User: The target is Cyanophycin synthase-like N-terminal domain-containing protein, from Bacteria.

Target sequence: MLTKMPDLITDDPISHSSELFSLVVNHEEMNTKITMELFASIVNTKHIPATCQLLQKHLPTIMHSKCFNKKNYPFAKEVKETEIGHLFEHILLEYLCHLKQRRGISKHVHNGLTRWNWKEDARGVFHIHVDAGHEDKEIFQVALKHSIELLTDILQTAGPSAFPYGLKQPLID

Starting binder: MYEKAKKEIRKLRKKVLENKELFTPSFLEFTLKVLDNLMEEVKEAEKLGTELKTDPVAISIYEREN

Co-folded model of the target and the binder:
């Protein structure tokens, strides 16, 4: 008897690339791994003061999400000074929850874990894991699109002075 | 720095276990494995007297009801 394997419609990685960041999405066995590469000059929301205002405008329920962090802060406080990869994780999970709620899916839980090691990886590389993207692949792709758009808007408010490495150096090799 | 890192990892692991009902079983196991691997990295760095290579991990939990 043949074991029925899940049909992995997205055997190829989903990718996104812009001048602000790139994402590579790999649907692993029990979770989805998103590798984010961000501009090295800005990696934390403390350098993007409009973050909270944009989240309140577009995704206000995110402020009540649960977050386990070393400072033991609720997310509403953590978001004022947290790494961009961690913020993206929260944005993605919140959009996933909203989309499932709109489709009448009762009680649902999503978890994420974001890690980084800039002594091993380049500064601004994040490894984001979420428990979605397998049986909910279509919803996941929509949530991912919305998350990319919102993060792009947030990063664009930082302006050139907050991205010293993102500006082309005149006359410097 | 080793003892502070160990303490932070133990605190996160305790919080995860105290809230295990908010995790899917497979993601709970994954999360605990990541934290245990981070602890082993700290212990190895301490044994060798080398610099810590890993920053702390951030963990998020989302639960919604209709």
């Amino acid at each position: 008897m043949l074991t029925k394997m899940p049909d992995l419609i997205t055997d190829d990685p989903i990718s996104h690339s812009s001048e602000l960041f790139s994402l590579v999405v790999n649907h692993e066995e029990m979770n989805t791994k998103i590798t984010m590469e961000l501009f090295a000059s800005i990696v934390n929301t403390k350098h993007i003061p409009a973050t909270c205002q944009l989240l309140q405008k577009h995704l206000p329920t995110i402020m009540h999400s649960k977050c386990f962090n070393k400072k033991n802060y609720p997310f509403a406080k953590e978001v004022k000074e947290t790494e961009i990869g961690h913020l993206f994780e929260h944005i993605l999970l919140e959009y996933l929850c909203h989309l499932k709620q709109r489709r009448g899916i009762s009680k649902h839980v999503h978890n994420g874990l974001t890690r980084w090691n800039w002594k091993e990886d380049a500064r601004g590389v994040f490894h984001i894991h979420v428990d979605a993207g397998h049986e909910d692949k279509e919803i996941f792709q929509v949530a991912l699109k919305h998350s990319i758009e919102l993060l792009t808007d947030i990063l664009q408010t930082a302006g050139p002075s907050a991205f010293p490495y993102g500006l082309k150096q005149p006359l410097i090799d | 720095m080793y003892e502070k890192a160990k303490k932070e990892i133990r605190k996160l692991r305790k919080k995860v276990l105290e809230n295990k009902e908010l995790f899917t079983p497979s993601f709970l196991e994954f999360t605990l494995k990541v934290l245990d691997n981070l602890m082993e990295e700290v212990k190895e760095a301490e044994k060798l007297g080398t610099e810590l290579k890993t920053d702390p991990v951030a963990i998020s939990i989302y639960e919604r009801e209709n």

All structures and binding effects here are computed, with no experimental measurements behind them.

What is the net effect of L52A on binding?

Reply: No net effect is predicted, so the starting binder remains the reference. In a binder loop, Leu52 hydrogen-bonds to the target's Lys119 through its backbone. Alanine makes no lasting contact, suggesting that this bond matters little.

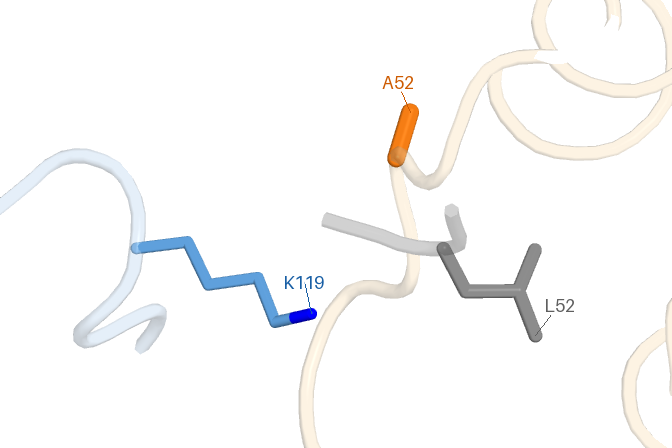
L52A near the target's Lys119, with the old side chain gray, the new one orange and target residues blue. Dashes in these pictures mark polar contacts in a single prediction; the text goes by what most predictions agree on, which may be fewer bonds.

User: True or false: F27L/Y62N makes this a weaker binder.

Reply: True, it is predicted to weaken, and the reference stands. In the binder's second helix, Leu27 loses the phenylalanine's packing against target Leu113 and His129. On the binder's strand, Asn62 gains a hydrogen bond to target Glu94 but packs less widely than tyrosine. Either substitution could be responsible.

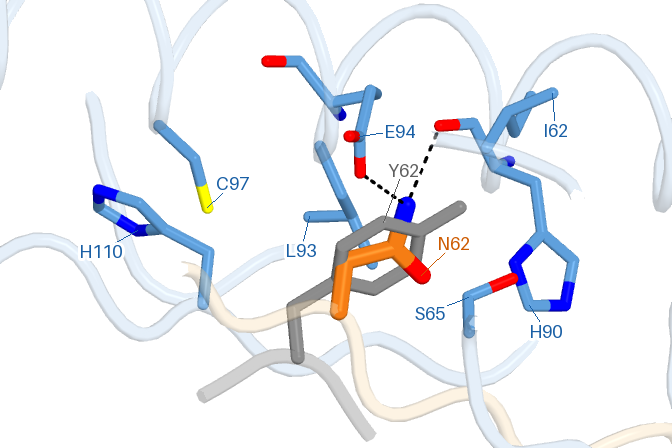
Y62N with target His90, Leu93, Glu94 and Cys97.

User: Would you expect F27Q to loosen the binder's hold?

Reply: Yes, the predicted hold is far looser. Binder Phe27 lies across the target's sheet, touching Asn111, Gly112, Leu113, His129 and Val130. Glutamine gives up most of that packing, and its hydrogen bonds to target Asp131 and the Val109 backbone apparently cannot replace a broad, nonpolar ring.

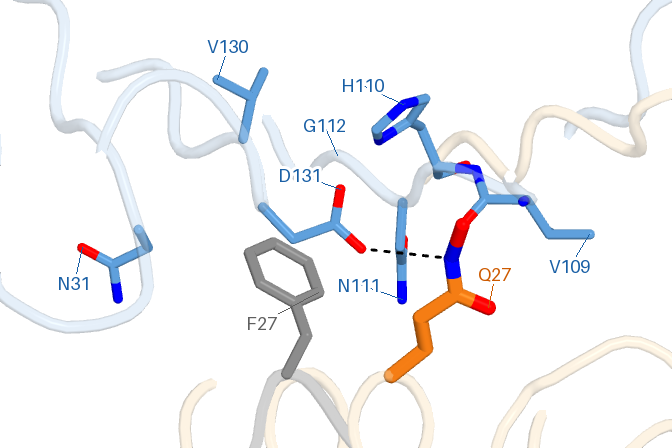
F27Q with target Val109, Asn111 and Asp131.

User: Would F30A hurt how the binder sticks?

Reply: Yes, it is predicted to hurt badly. Phe30, a helical turn beyond binder Phe27, rests against target His129, which alanine cannot reach. Binder Leu22, Thr24 and Pro56 also lose contacts, so the ring may help seat the surrounding structure.

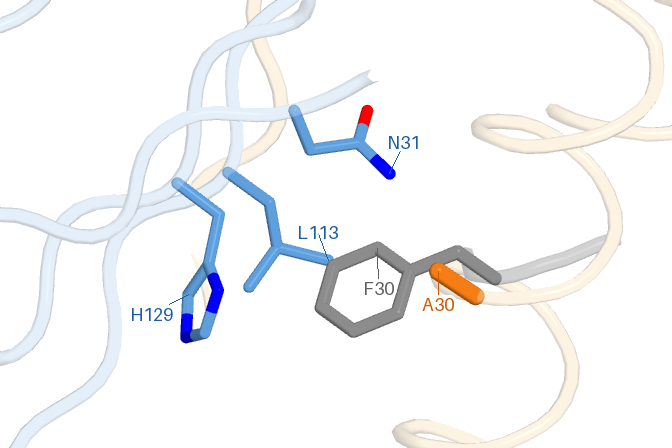
F30A with target Asn31, Leu113 and His129.

User: Should A58N/Y62H be considered a gain-of-binding mutant?

Reply: Yes, it gains predicted binding and becomes the reference. On the binder's strand, Asn58 keeps alanine's contacts with target His86 and Thr114 but loses Trp116. His62 gives up tyrosine's contact with target Cys97, still hydrogen-bonds to His90 and adds a bond to Glu94. A compact polar ring may suit those helix residues, though this mutant cannot separate the two substitutions.

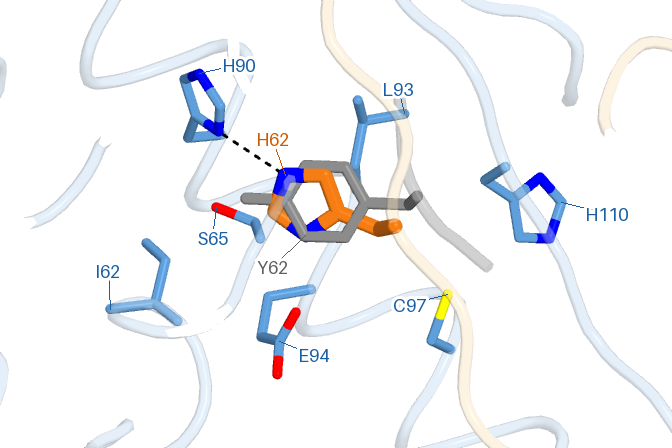
Y62H with target Ser65, His90, Leu93 and Glu94.

User: Describe how L12F/F27Y binds compared with the reference.

Reply: It is predicted to bind more weakly. In the binder's first helix, Phe12 touches target Phe68 and Asn69 just as leucine does. Tyr27 hydrogen-bonds to the backbone of target His129 but stops packing against that residue and Gly112. The hydroxyl may displace the ring, although Phe12 could also contribute.

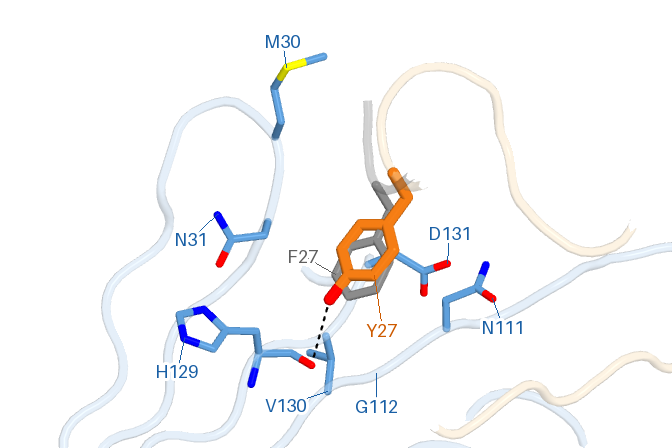
F27Y with target Asn111, Gly112 and His129.

User: What is the net effect of L22M/F27K?

Reply: A large predicted loss. Binder Met22 keeps leucine's backbone bond to target Asn111 and adds contact with Val109. Lys27 hydrogen-bonds to Asn111 but abandons the ring's packing on target Gly112, His129 and Val130. That resembles F27Q, making lysine the likelier cause.

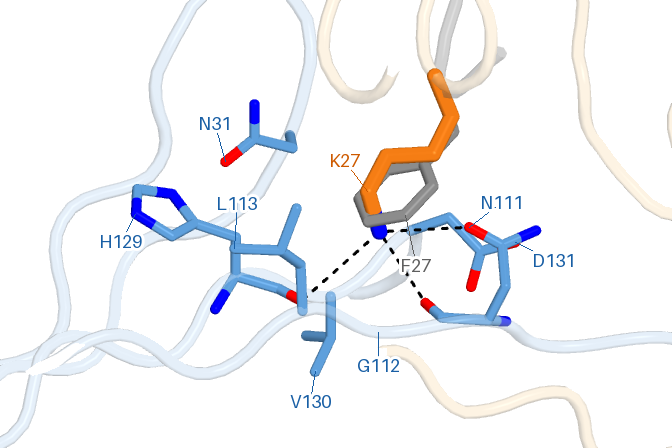
F27K with target Asn31, Asn111 and Asp131.

User: True or false: K11M makes this a weaker binder.

Reply: False, it is predicted to bind more strongly, and it becomes the reference. Lys11, in the binder's first helix, has no stable target contact, whereas methionine lies against the target's loop residues Lys70 and Asn72. An uncharged chain can probably nestle beside Lys70 where another positive charge would be repelled.

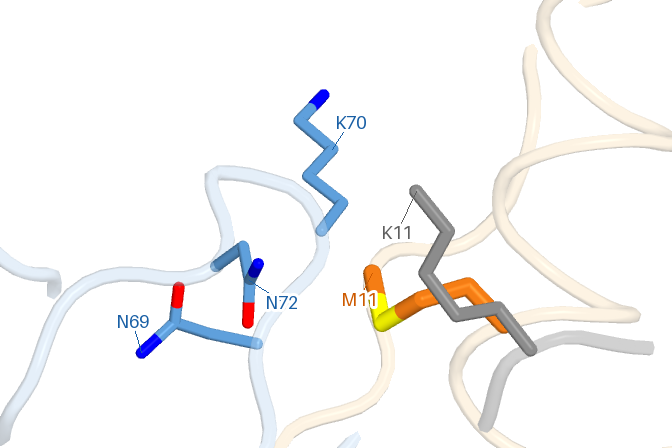
K11M with target Asn69, Lys70 and Asn72.

User: Would you expect N19L/F30L to loosen the hold?

Reply: Yes, the modelled hold loosens. Binder Leu19 keeps asparagine's contact with target Phe68 and adds Lys66. Binder Phe30 touches both target Leu113 and His129 in the reference, but leucine reaches only His129. Reduced coverage there would fit F30A, though neither substitution is isolated.

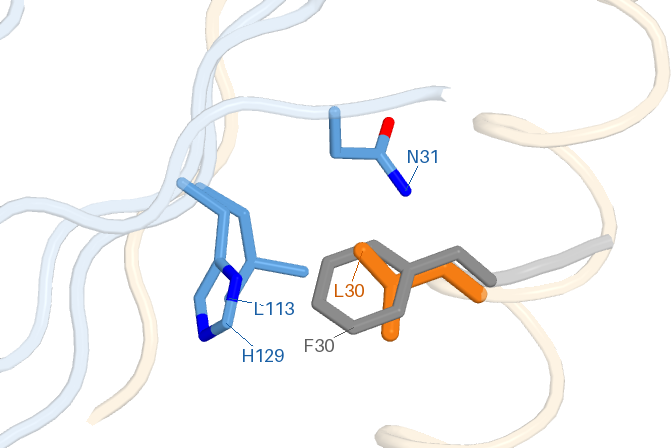
F30L with target Asn31, Leu113 and His129.

User: Would F30T hurt how it sticks?

Reply: Yes, it is predicted to hurt. Threonine loses the ring's contacts with target Leu113 and His129 and only grazes Asn31. Like alanine, it seems too short to bridge from the binder's helix to the target's sheet.

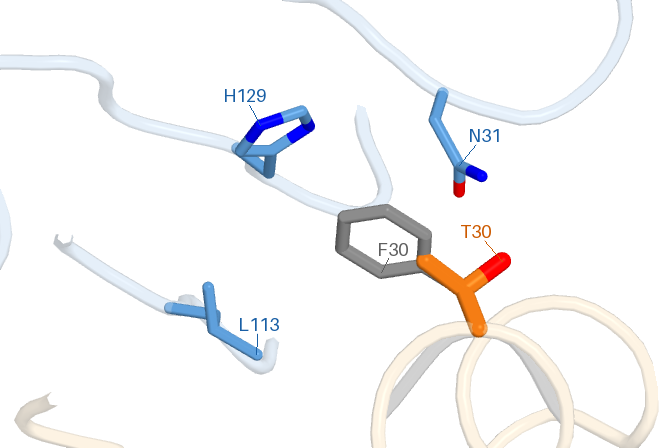
F30T with target Asn31, Leu113 and His129.

User: Should E51K be considered a gain-of-binding mutant?

Reply: No, its predicted effect is neutral, so the reference stands. Glu51, in a binder loop, only brushes target Lys119 in the reference, and lysine finds no steady partner. There seems to be little to lose.

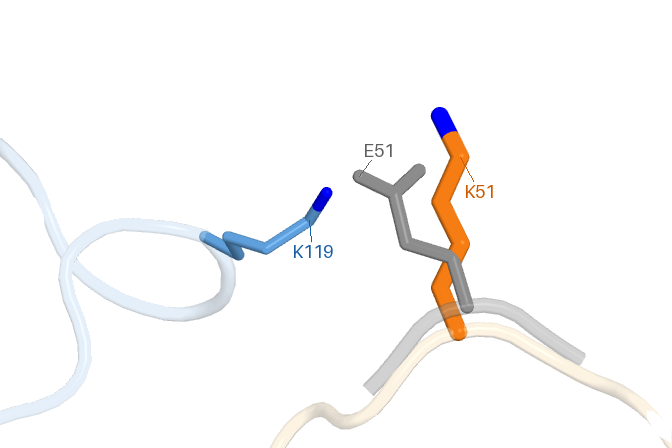
E51K near target Lys119.

User: Describe how E51R binds compared with the reference.

Reply: It is predicted to bind about as the reference does. Arginine replaces the glutamate's marginal contact with a positive charge near target Lys119. These flexible loop side chains can probably tolerate the mismatch.

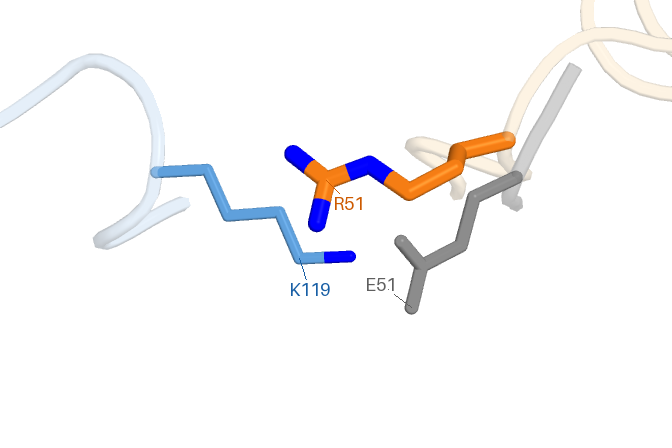
E51R near target Lys119.

User: What is the net effect of I59V?

Reply: Essentially none is predicted, and isoleucine stays. On the binder's strand, valine keeps the backbone pairing with target Phe68 and the packing against Phe68 and Leu113. Both side chains are branched, nonpolar and well suited to strands, which may explain the tolerance.

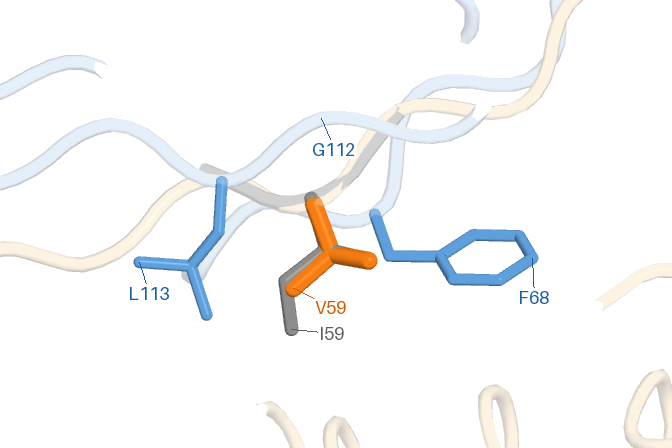
I59V with target Phe68, Gly112 and Leu113.

User: True or false: H62Y makes this a weaker binder.

Reply: True, predicted binding weakens. Tyrosine reaches target Cys97 and still bonds to Glu94, but here loses histidine's contacts with His90 and its backbone pairing with His110. The smaller ring appears to fit better, suggesting that His62 contributes to the gain from A58N/Y62H.

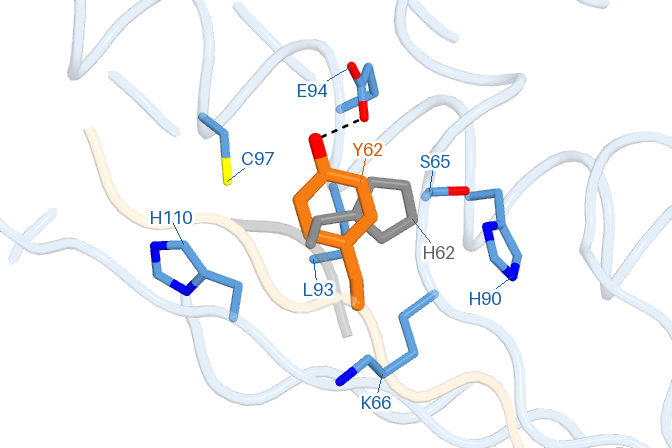
H62Y with target His90, Glu94, Cys97 and His110.

User: Would you expect P56K to loosen the hold?

Reply: No, it is predicted to tighten it, and this mutant becomes the reference. At the start of the binder's strand, Pro56 leans on target Trp116. Lysine keeps that contact and adds a backbone hydrogen bond to Trp116, while binder Asn58 also comes to touch it. Proline lacks a backbone NH, so replacing it plausibly extends the strand pairing, whatever the lysine's charge contributes.

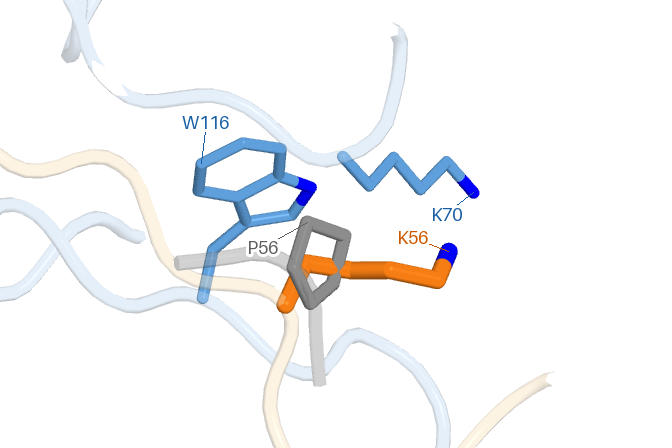
P56K with target Lys70 and Trp116.

User: Would E51S hurt how it sticks?

Reply: No, no real effect is predicted. Binder Glu51 forms a salt bridge with target Lys119 in this reference, and serine makes no steady contact. As with the other substitutions here, that charge pairing seems dispensable.

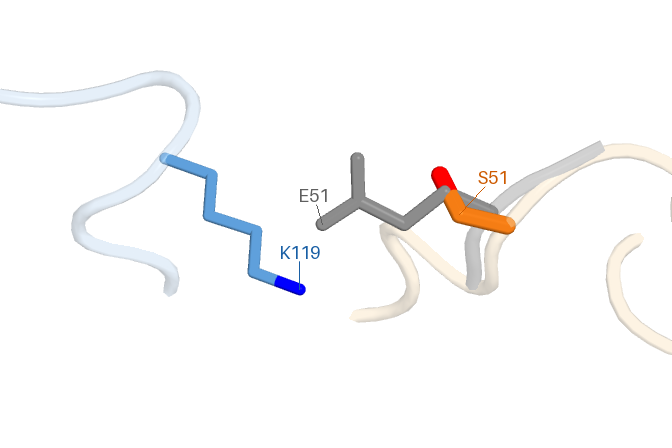
E51S near target Lys119.

User: Should E63L be considered a gain-of-binding mutant?

Reply: No, predicted binding is about the same, so the reference stands. At the end of the binder's strand, glutamate and leucine both rest against target Val109. The more hydrophobic side chain finds no additional partner.

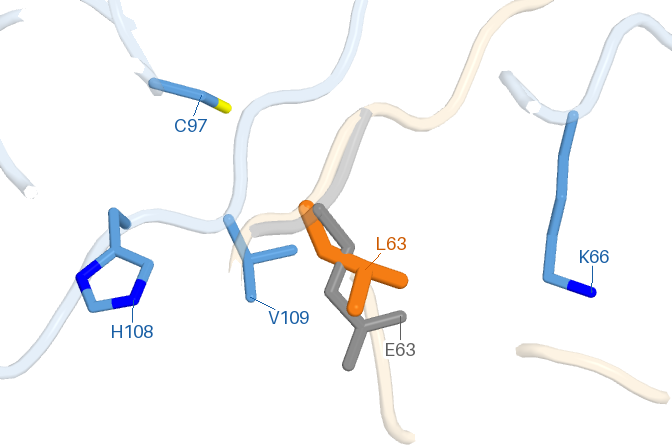
E63L with target Lys66, His108 and Val109.

User: Which design is best overall, and what does this target want from a binder?

Reply: The best carries K11M/P56K/A58N/Y62H. It is predicted to bind far better than the starting binder, with a confidently modelled interface.

Final binder: MYEKAKKEIRMLRKKVLENKELFTPSFLEFTLKVLDNLMEEVKEAEKLGTELKTDKVNISIHEREN

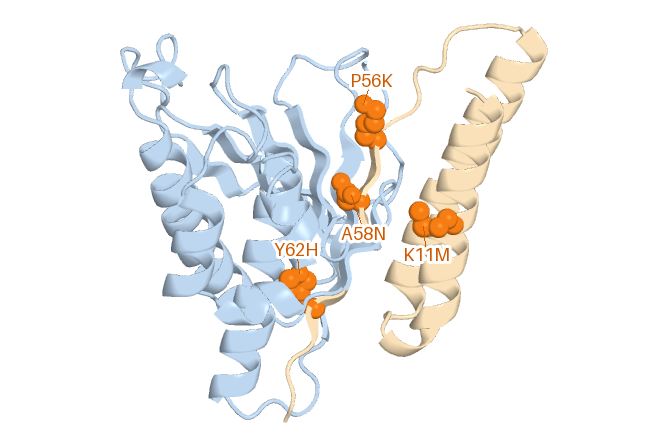
The final complex, with the target pale blue, the binder pale orange and side chains that differ from the start as orange spheres.

The predictions favor a binder strand, from positions 56 to 62, whose backbone pairs with target Trp116, Thr114, Gly112 and His110 on one side and Phe68 and Lys66 on the other. Along it, they favor a backbone NH at 56, isoleucine or valine at 59, and histidine at 62 to bond with target His90 and Glu94. Binder Ser60 and Arg64 add polar contacts with the same target helix, though neither is varied, and Asn58's own contribution is unresolved.

On the binder's helices, the predictions favor phenylalanine at 27 and 30 to cover the target's sheet around Leu113 and His129, and uncharged methionine at 11 beside target Lys70. Binder positions 51, 52 and 63 tolerate the substitutions tried, without predicted benefit. The choices to avoid are polar or charged replacements for Phe27, small side chains at 30, lysine at 11, proline at 56 and a return to tyrosine at 62.